# Side-chain replacements at a nanobody–cupin interface

The nanobody covers a surface of an archaeal cupin formed by a phenylalanine-bearing loop near the N terminus, a histidine-rich loop and an acidic helix near the C terminus. All structures and binding outcomes here are computational predictions rather than measurements.

Target sequence: MIIKQENKPAKNAFGVEFKTLATGENIMCTIMRYKKGVKVPRHNHPAEQVGYMIKGKLKLLVNDNEIGVAEQGDSYAINGNDFHSIEALEDSECIDTFSPPREEYMDK

Starting nanobody: QVQLVESGGGLVQAGGSLRLSCAASGSTSNALLMGWYRQAPGKQRELVAAIFVDGIIIYADSVKGRFTLSRDNAKNTVYLQMNSLKPEDTAVYYCNVEGTGDYWGQGTQVTVSS

In silico complex, binder last:
């Protein structure tokens, strides 16, 4: 099934606007949009997270270590239950995938 | 439409306690998380504590062990119990509900005197 982004509801978590896109049995795809200056606080979740930067710049910390700034074309991985935080240094957009799918991010 | 009513702020001496409440009304069935942020003068707004719809609670490291977030689902209300308060906890505290919308309370001042 092809998922059309315009048909998906926008949701918000930690000041990040996102949409849940295609979700399979074991993997969920989301698109995340950050305004410059948004900070996702240090947190963890069971789902492994792999992301891909569409545009902008996100500074990432994983387990309190600054792992760098992800820019357009970069990708990043955060193991399940690892603590992480994110700061948008510019207006930014990325695809984040989660395995297993995050139940709280599913559309009702 | 979600409306947020905050209460419980005020002036307290260091070492004291306060309990903040935030009652949510309106269309809360699409909420993903609810909680508290704070902003001190000249600083960026920071997360204090939040609870996901599935019950997972996140605390800022600076408040862990001192603050407790709880939720009364029957009243759509979250409470922030703030113990062992420090002057550094002085800020405006904002209730926040996020989901299909992003809603903020008006803010309540917490002032901790030394």
């Amino acid at each position: 099934m092809i998922i059309k982004q315009e048909n998906k509801p926008a949701k918000n978590a930690f000041g990040v606007e996102f949409k849940t896109l295609a979700t399979g049995e074991n993997i969920m795809c989301t698109i995340m949009r950050y305004k410059k200056g948004v900070k996702v606080p240090r947190h963890n979740h069971p789902a492994e997270q792999v992301g891909y930067m569409i545009k902008g710049k996100l500074k990432l910390l994983v387990n309190d270590n600054e792992i760098g700034v992800a820019e357009q074309g970069d990708s990043y991985a955060i193991n399940g239950n690892d603590f992480h935080s994110i700061e948008a240094l510019e207006d930014s957009e990325c695809i984040d995938t989660f395995s297993p799918p995050r139940e709280e991010y599913m559309d009702k | 439409q979600v409306q947020l009513v905050e209460s419980g702020g005020g002036l307290v001496q260091a070492g004291g306690s306060l309990r903040l409440s935030c009652a949510a009304s309106g269309s809360t069935s699409n909420a993903l998380l609810m909680g508290w942020y704070r902003q001190a003068p000249g600083k960026q707004r920071e997360l204090v504590a939040a609870i996901f719809v599935d019950g997972i609670i996140i605390y800022a490291d600076s408040v862990k062990g001192r603050f407790t977030l709880s939720r009364d689902n029957a009243k759509n209300t979250v409470y922030l119990q703030m113990n062992s308060l420090k002057p550094e906890d002085t800020a405006v505290y904002y209730c926040n509900v996020e989901g299909t919308g992003d809603y903020w309370g008006q803010g309540t001042q917490v002032t901790v005197s030394s």

Each round modifies the parent, the best design up to that point. Target residues are labelled as such, and all others belong to the nanobody.

## Round 1: S29I+G99R

S29I+G99R ranks far lower than the starting design. In the parent, the backbones of S29 in CDR1 and G99 in CDR3 hydrogen-bond to target K108 and N12, respectively. The variant has no reliable placement. Arginine may disturb a close backbone approach that glycine permits, but neither replacement is tested alone.

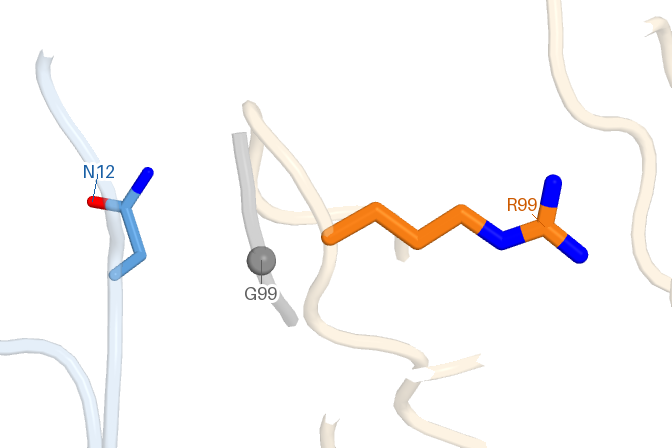
G99R overlaid on the parent's pose near target N12, with the old residue gray, the new orange and the target blue. Each close-up shows one of several predicted models, with close polar atoms joined by dashes; some don't hold up in repeat predictions, and the text doesn't count them.

## Round 2: D54Y+E98D

D54Y+E98D is predicted to weaken binding greatly. D54 in CDR2 lies near the like-charged target E104, while E98 in CDR3 hydrogen-bonds to the backbone of target F14 and G15. The shorter aspartate may not reach that backbone, although the variant's pose is uncertain and the tyrosine could also contribute.

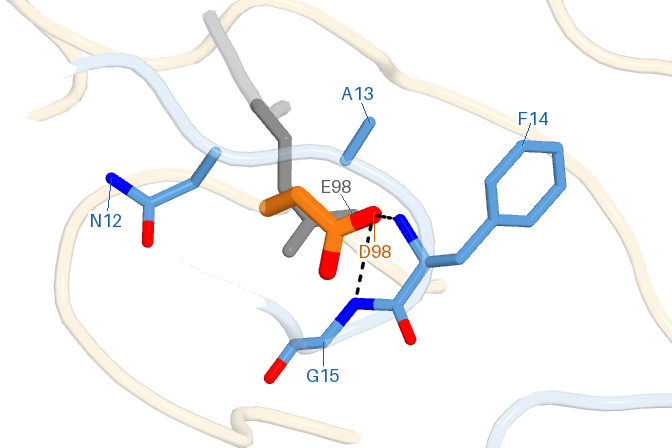
E98D beside target N12, A13, F14 and G15.

## Round 3: S29T+G99Q

With S29T+G99Q, predicted binding is much weaker. The backbone bonds to target K108 and N12 cannot be assessed, as no dependable pose emerges. Because threonine closely resembles serine, the loss of glycine is the likelier cause.

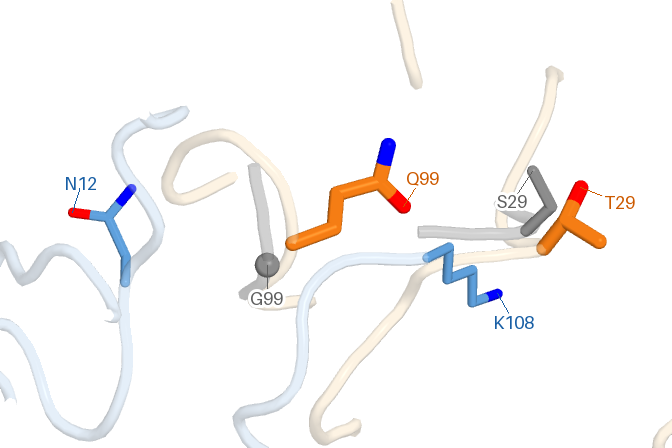
S29T+G99Q overlaid on the parent's pose, with target N12 and K108.

## Round 4: I58N

I58N ranks far lower than the parent, still the starting design. I58 in CDR2 rests against target F14 and H43. The polar asparagine variant cannot be placed with confidence, so contacts do not explain the drop.

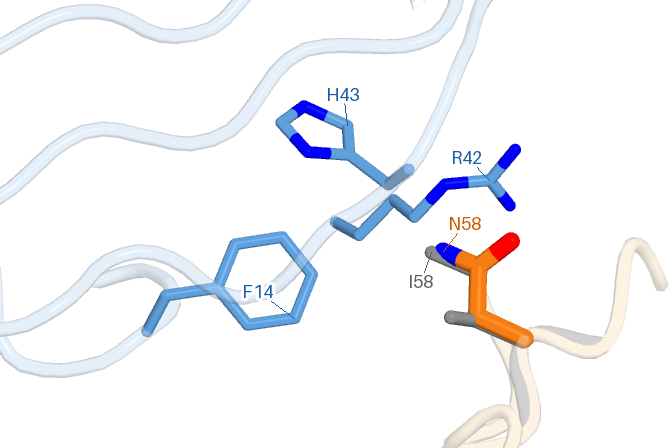
I58N overlaid on the parent's pose, with target F14, R42 and H43.

## Round 5: L32I+D54S

L32I+D54S is predicted to strengthen binding and becomes the parent. I32 in CDR1 keeps leucine's contacts with target K11 and F18 and adds target Y105. Neutral S54 and its neighbour V53 now lie against target E104, while L33 loses target A13. Relief of charge repulsion and broader packing are both plausible contributors.

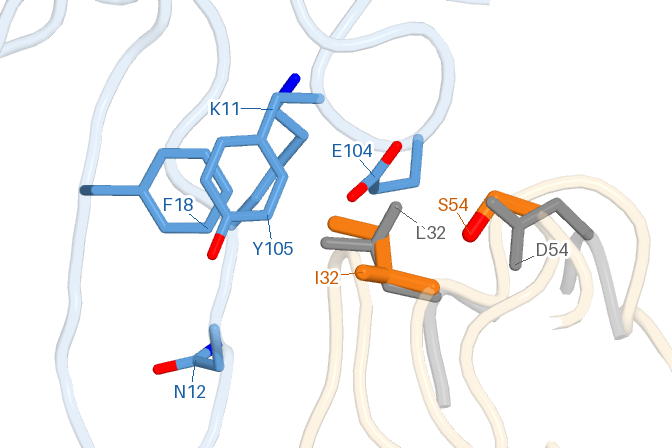
L32I+D54S among target K11, F18, E104 and Y105.

## Round 6: S29E+A31I

S29E+A31I ranks higher and is carried forward. Neither CDR1 position holds a stable target contact in the parent. Afterwards, E29 only grazes target K108, I31 remains unengaged, and L33 regains target A13. Weak charge attraction or a shift of the loop may help, but direct contacts explain little.

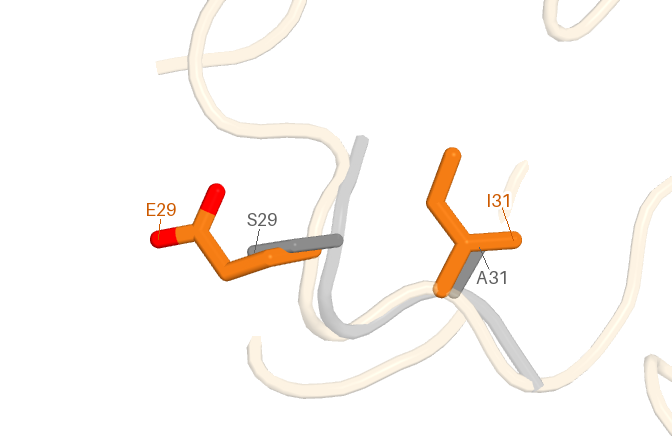
S29E+A31I, with no target residue near enough to draw.

## Round 7: L33K

L33K is expected to hurt binding. Leucine at this CDR1 position meets target A13 and F14, whereas lysine retains only the phenylalanine. A charged side chain probably suits this nonpolar patch less well.

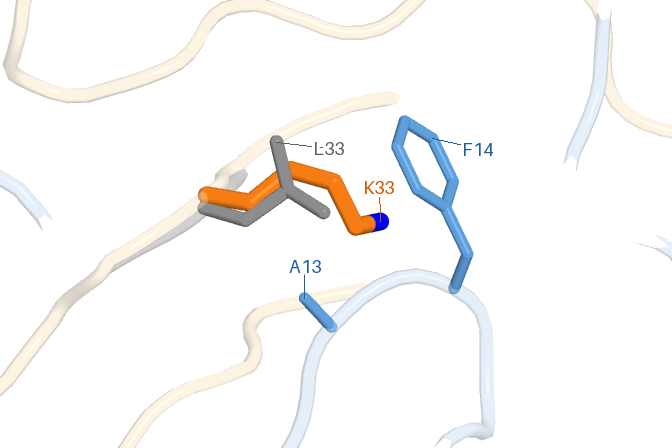
L33K beside target A13 and F14.

## Round 8: E98M+T100W

Predicted binding is far weaker with E98M+T100W. Methionine lies along target N12, A13 and F14 but lacks glutamate's bonds to the loop backbone, and G99 loses one hydrogen bond to target N12. Where T100 only skims the surface, tryptophan settles against target P9 and K11. That packing apparently cannot offset the lost polar contacts.

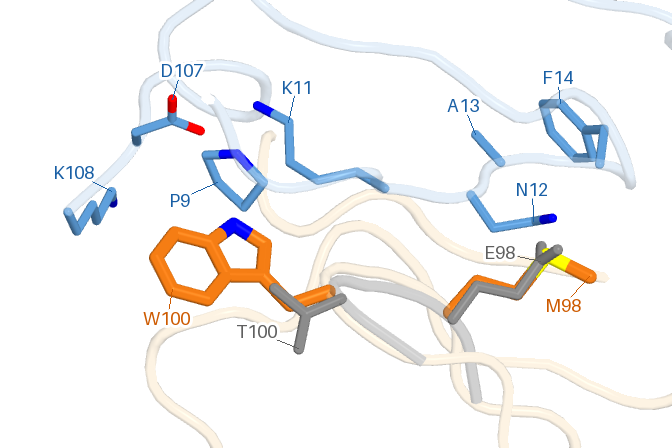
E98M+T100W with target residues including P9, K11, N12 and F14.

## Round 9: A50F

A50F ranks lower. Alanine at this CDR2 position scarcely reaches target F14, while the new ring makes full contact with it, as framework L47 now does. The added contacts do not account for the decline, though crowding is possible.

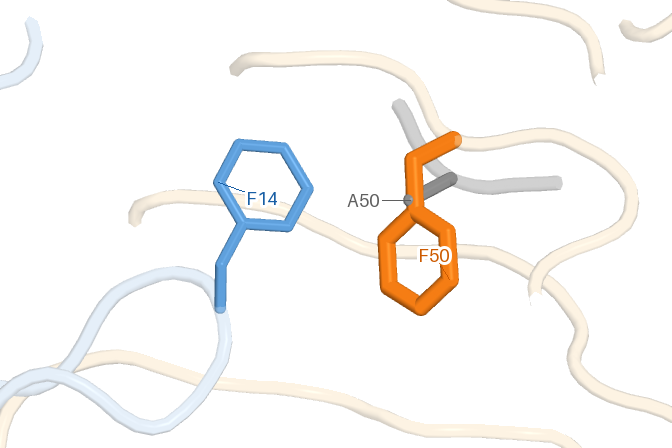
A50F beside target F14.

## Round 10: E98M

E98M alone is predicted to weaken binding sharply. Methionine again keeps nonpolar contact but forfeits the bonds to the backbone of target F14 and G15, and one G99 bond to target N12 disappears. This suggests that the carboxylate, a good acceptor for backbone NH groups, anchors CDR3.

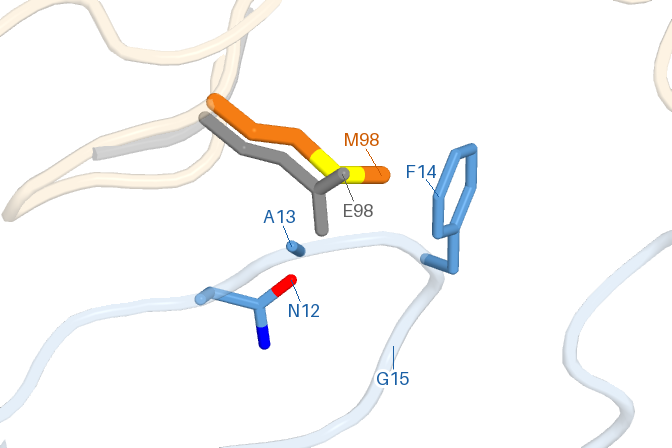
E98M against target N12, A13, F14 and G15.

## Round 11: G101T+D102Y

G101T+D102Y ranks below the parent. Both CDR3 positions have only marginal contact with target N12, before and after, so the interface offers no clear explanation.

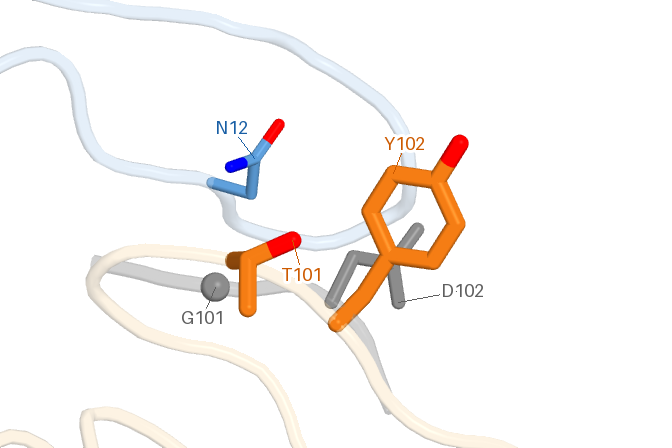
G101T+D102Y near target N12.

## Round 12: I58N

On the current parent, I58N ranks far higher and is retained. Asparagine gives up target F14, keeps target H43 and hydrogen-bonds to the backbone of target N44. Elsewhere, framework Q44 bonds to target K39, S54 bonds to target E104, I56 meets target P46, and K64 no longer lies near the like-charged target R42.

This parent differs from that of round 4 by L32I+D54S and S29E+A31I. Those replacements may settle the nanobody where asparagine can find a hydrogen-bond partner.

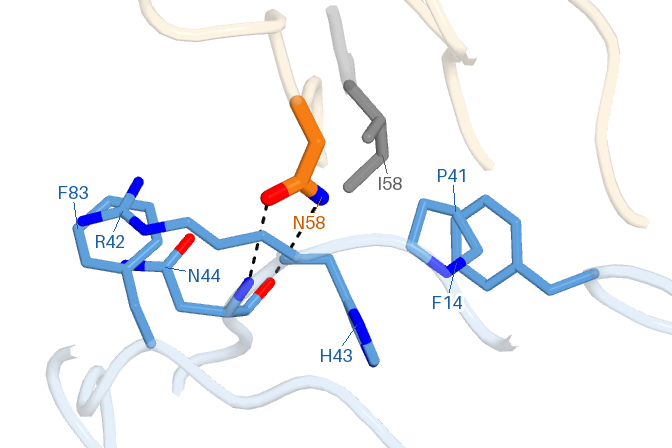
I58N with target residues including F14, H43 and N44.

## Round 13: I32V+L33F

I32V+L33F is expected to hurt binding severely. In the parent, I32 spans target K11, F18 and Y105, and L33 covers target A13 and F14. The variant's position is unresolved. Valine may be too short, phenylalanine too bulky, or both.

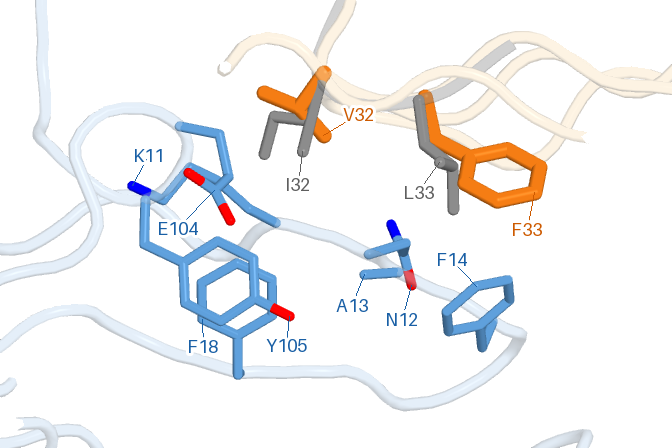
I32V+L33F overlaid on the parent's pose near target K11, A13, F14, F18 and Y105.

## Round 14: E29L+G99L

E29L+G99L ranks much lower. E29 only brushes target K108, whereas G99 bonds through its backbone to target N12. As with the earlier glycine replacements, no trustworthy pose results. This points to a need for glycine, although position 29 changes in each case too.

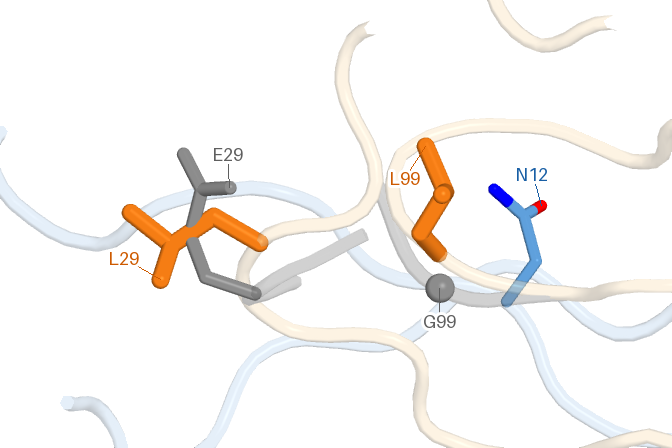
E29L+G99L overlaid on the parent's pose, with target N12.

## Round 15: I56L+E98Q

For I56L+E98Q, predicted binding is far weaker. The parent's I56 contacts target P46 and its E98 bonds to target F14 and G15, but the variant has no well-defined placement. Glutamine preserves length while removing charge, which may weaken those bonds. An effect of leucine cannot be excluded.

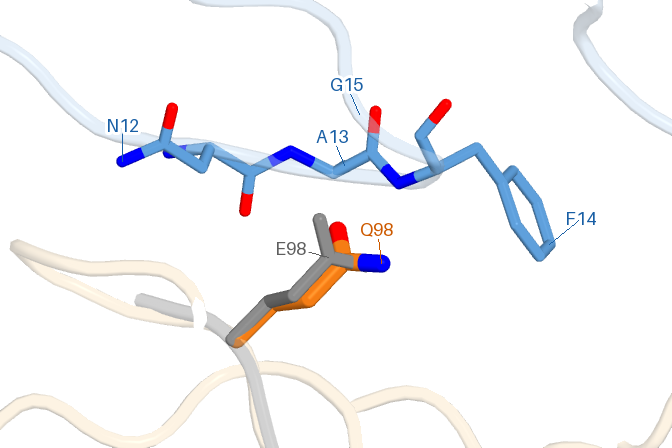
E98Q overlaid on the parent's pose, with target N12, A13, F14 and G15.

## Round 16: S54V+G101R

S54V+G101R is predicted to weaken binding. Valine touches target E103 and E104 but cannot make serine's hydrogen bond, and R101, like glycine, hardly reaches target N12. T100 gains a backbone bond to target N12, yet I32, V53 and I56 lose target Y105, E104 and P46, respectively. The missing hydroxyl is a plausible cause, though not an isolated one.

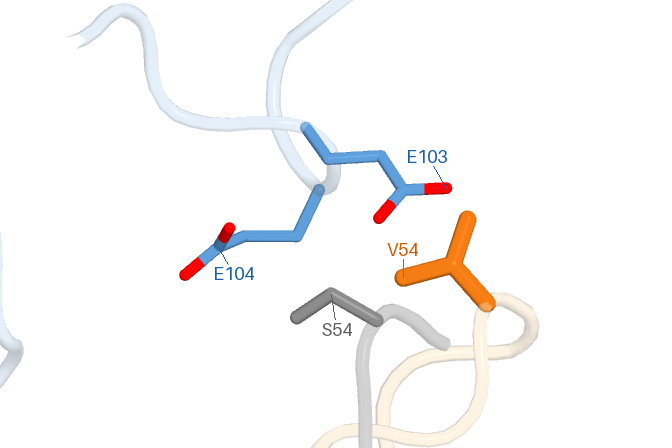
S54V beside target E103 and E104.

## Round 17: L33V+N58V

L33V+N58V ranks far below the parent. V33 keeps leucine's partners, while V58 retains target H43 but loses the bond to target N44. Although I56 gains target H45, the Q44 and S54 hydrogen bonds vanish and K64 again approaches target R42. This reverses much of round 12, suggesting that position 58 is mainly responsible.

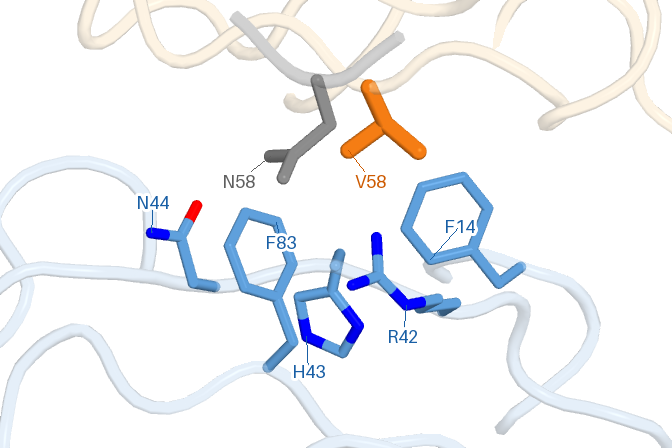
N58V near target F14, R42, H43 and N44.

## Round 18: N58D

N58D is expected to hurt binding greatly. Aspartate stays against target H43 but loses the bond to target N44, while I32 and I56 lose target Y105 and P46. Aspartate matches asparagine in size but lacks its amide NH₂, so the site probably favors a neutral hydrogen-bond donor.

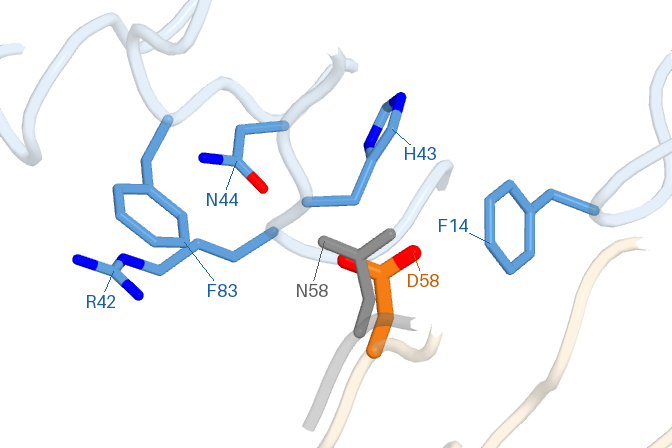
N58D near target F14, R42, H43 and N44.

## Round 19: F52D+I56N

Predicted binding is weaker with F52D+I56N. The CDR2 ring that lies against target F14 and E104 gives way to a negative charge beside that glutamate. S54 also loses its packing there, and D61 approaches the like-charged target D64. N56 trades target P46 for a bond to the backbone of target N44, and the E29 backbone bonds to target K108. Lost packing and repulsion probably outweigh these gains.

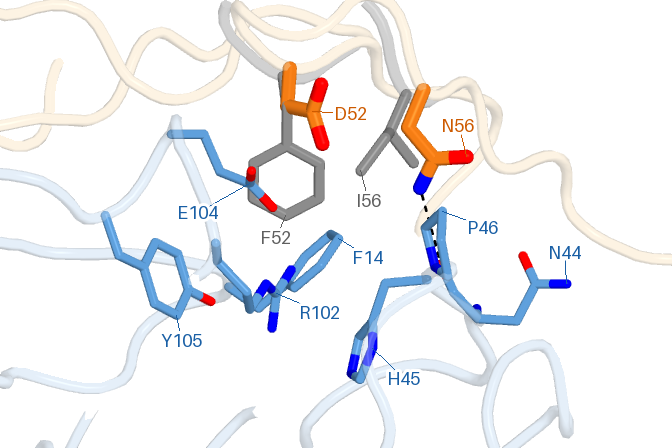
F52D+I56N with target residues including F14, N44, P46 and E104.

## Final design: S29E+A31I+L32I+D54S+I58N

The best design combines the replacements of rounds 5, 6 and 12. It ranks far higher than the start, and its interface is predicted with confidence.

Final nanobody: QVQLVESGGGLVQAGGSLRLSCAASGSTENIILMGWYRQAPGKQRELVAAIFVSGIINYADSVKGRFTLSRDNAKNTVYLQMNSLKPEDTAVYYCNVEGTGDYWGQGTQVTVSS

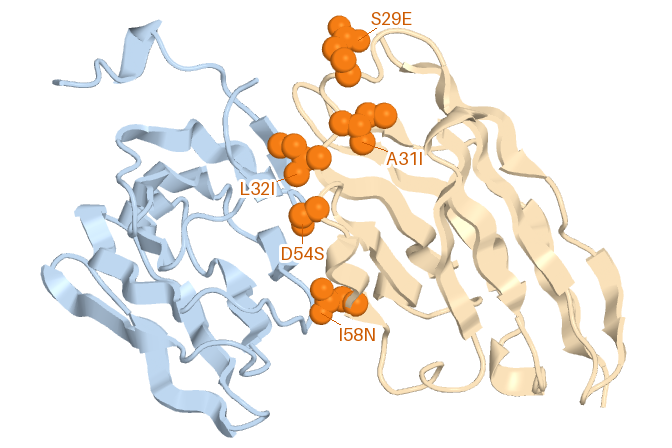
The final complex, with the target pale blue, the nanobody pale orange and replaced side chains as orange spheres.

## What the predictions favor

At the target's N-terminal loop, the predictions favor backbone hydrogen bonds surrounded by nonpolar packing. E98 bonds to target F14 and G15, and G99 pairs with target N12. L33, L47 and aromatic F52 surround target F14, with a small residue preferred at 50, while aliphatic I32 bridges target K11, F18 and Y105.

Elsewhere they favor compact, neutral hydrogen-bond donors: S54 for target E104 and N58 for the backbone of target N44, the latter helping only in the parent with the earlier replacements. I56 covers target P46, and the framework adds a Q44 hydrogen bond to target K39 and a D61 salt bridge with target R42.

They disfavor lysine at 33, phenylalanine at 50, aspartate at 58 and methionine at 98. Paired replacements also argue, less directly, against acidic residues beside target E104, shortening or neutralizing E98, replacing G99, and exchanging the donors at 54 and 58 for nonpolar side chains.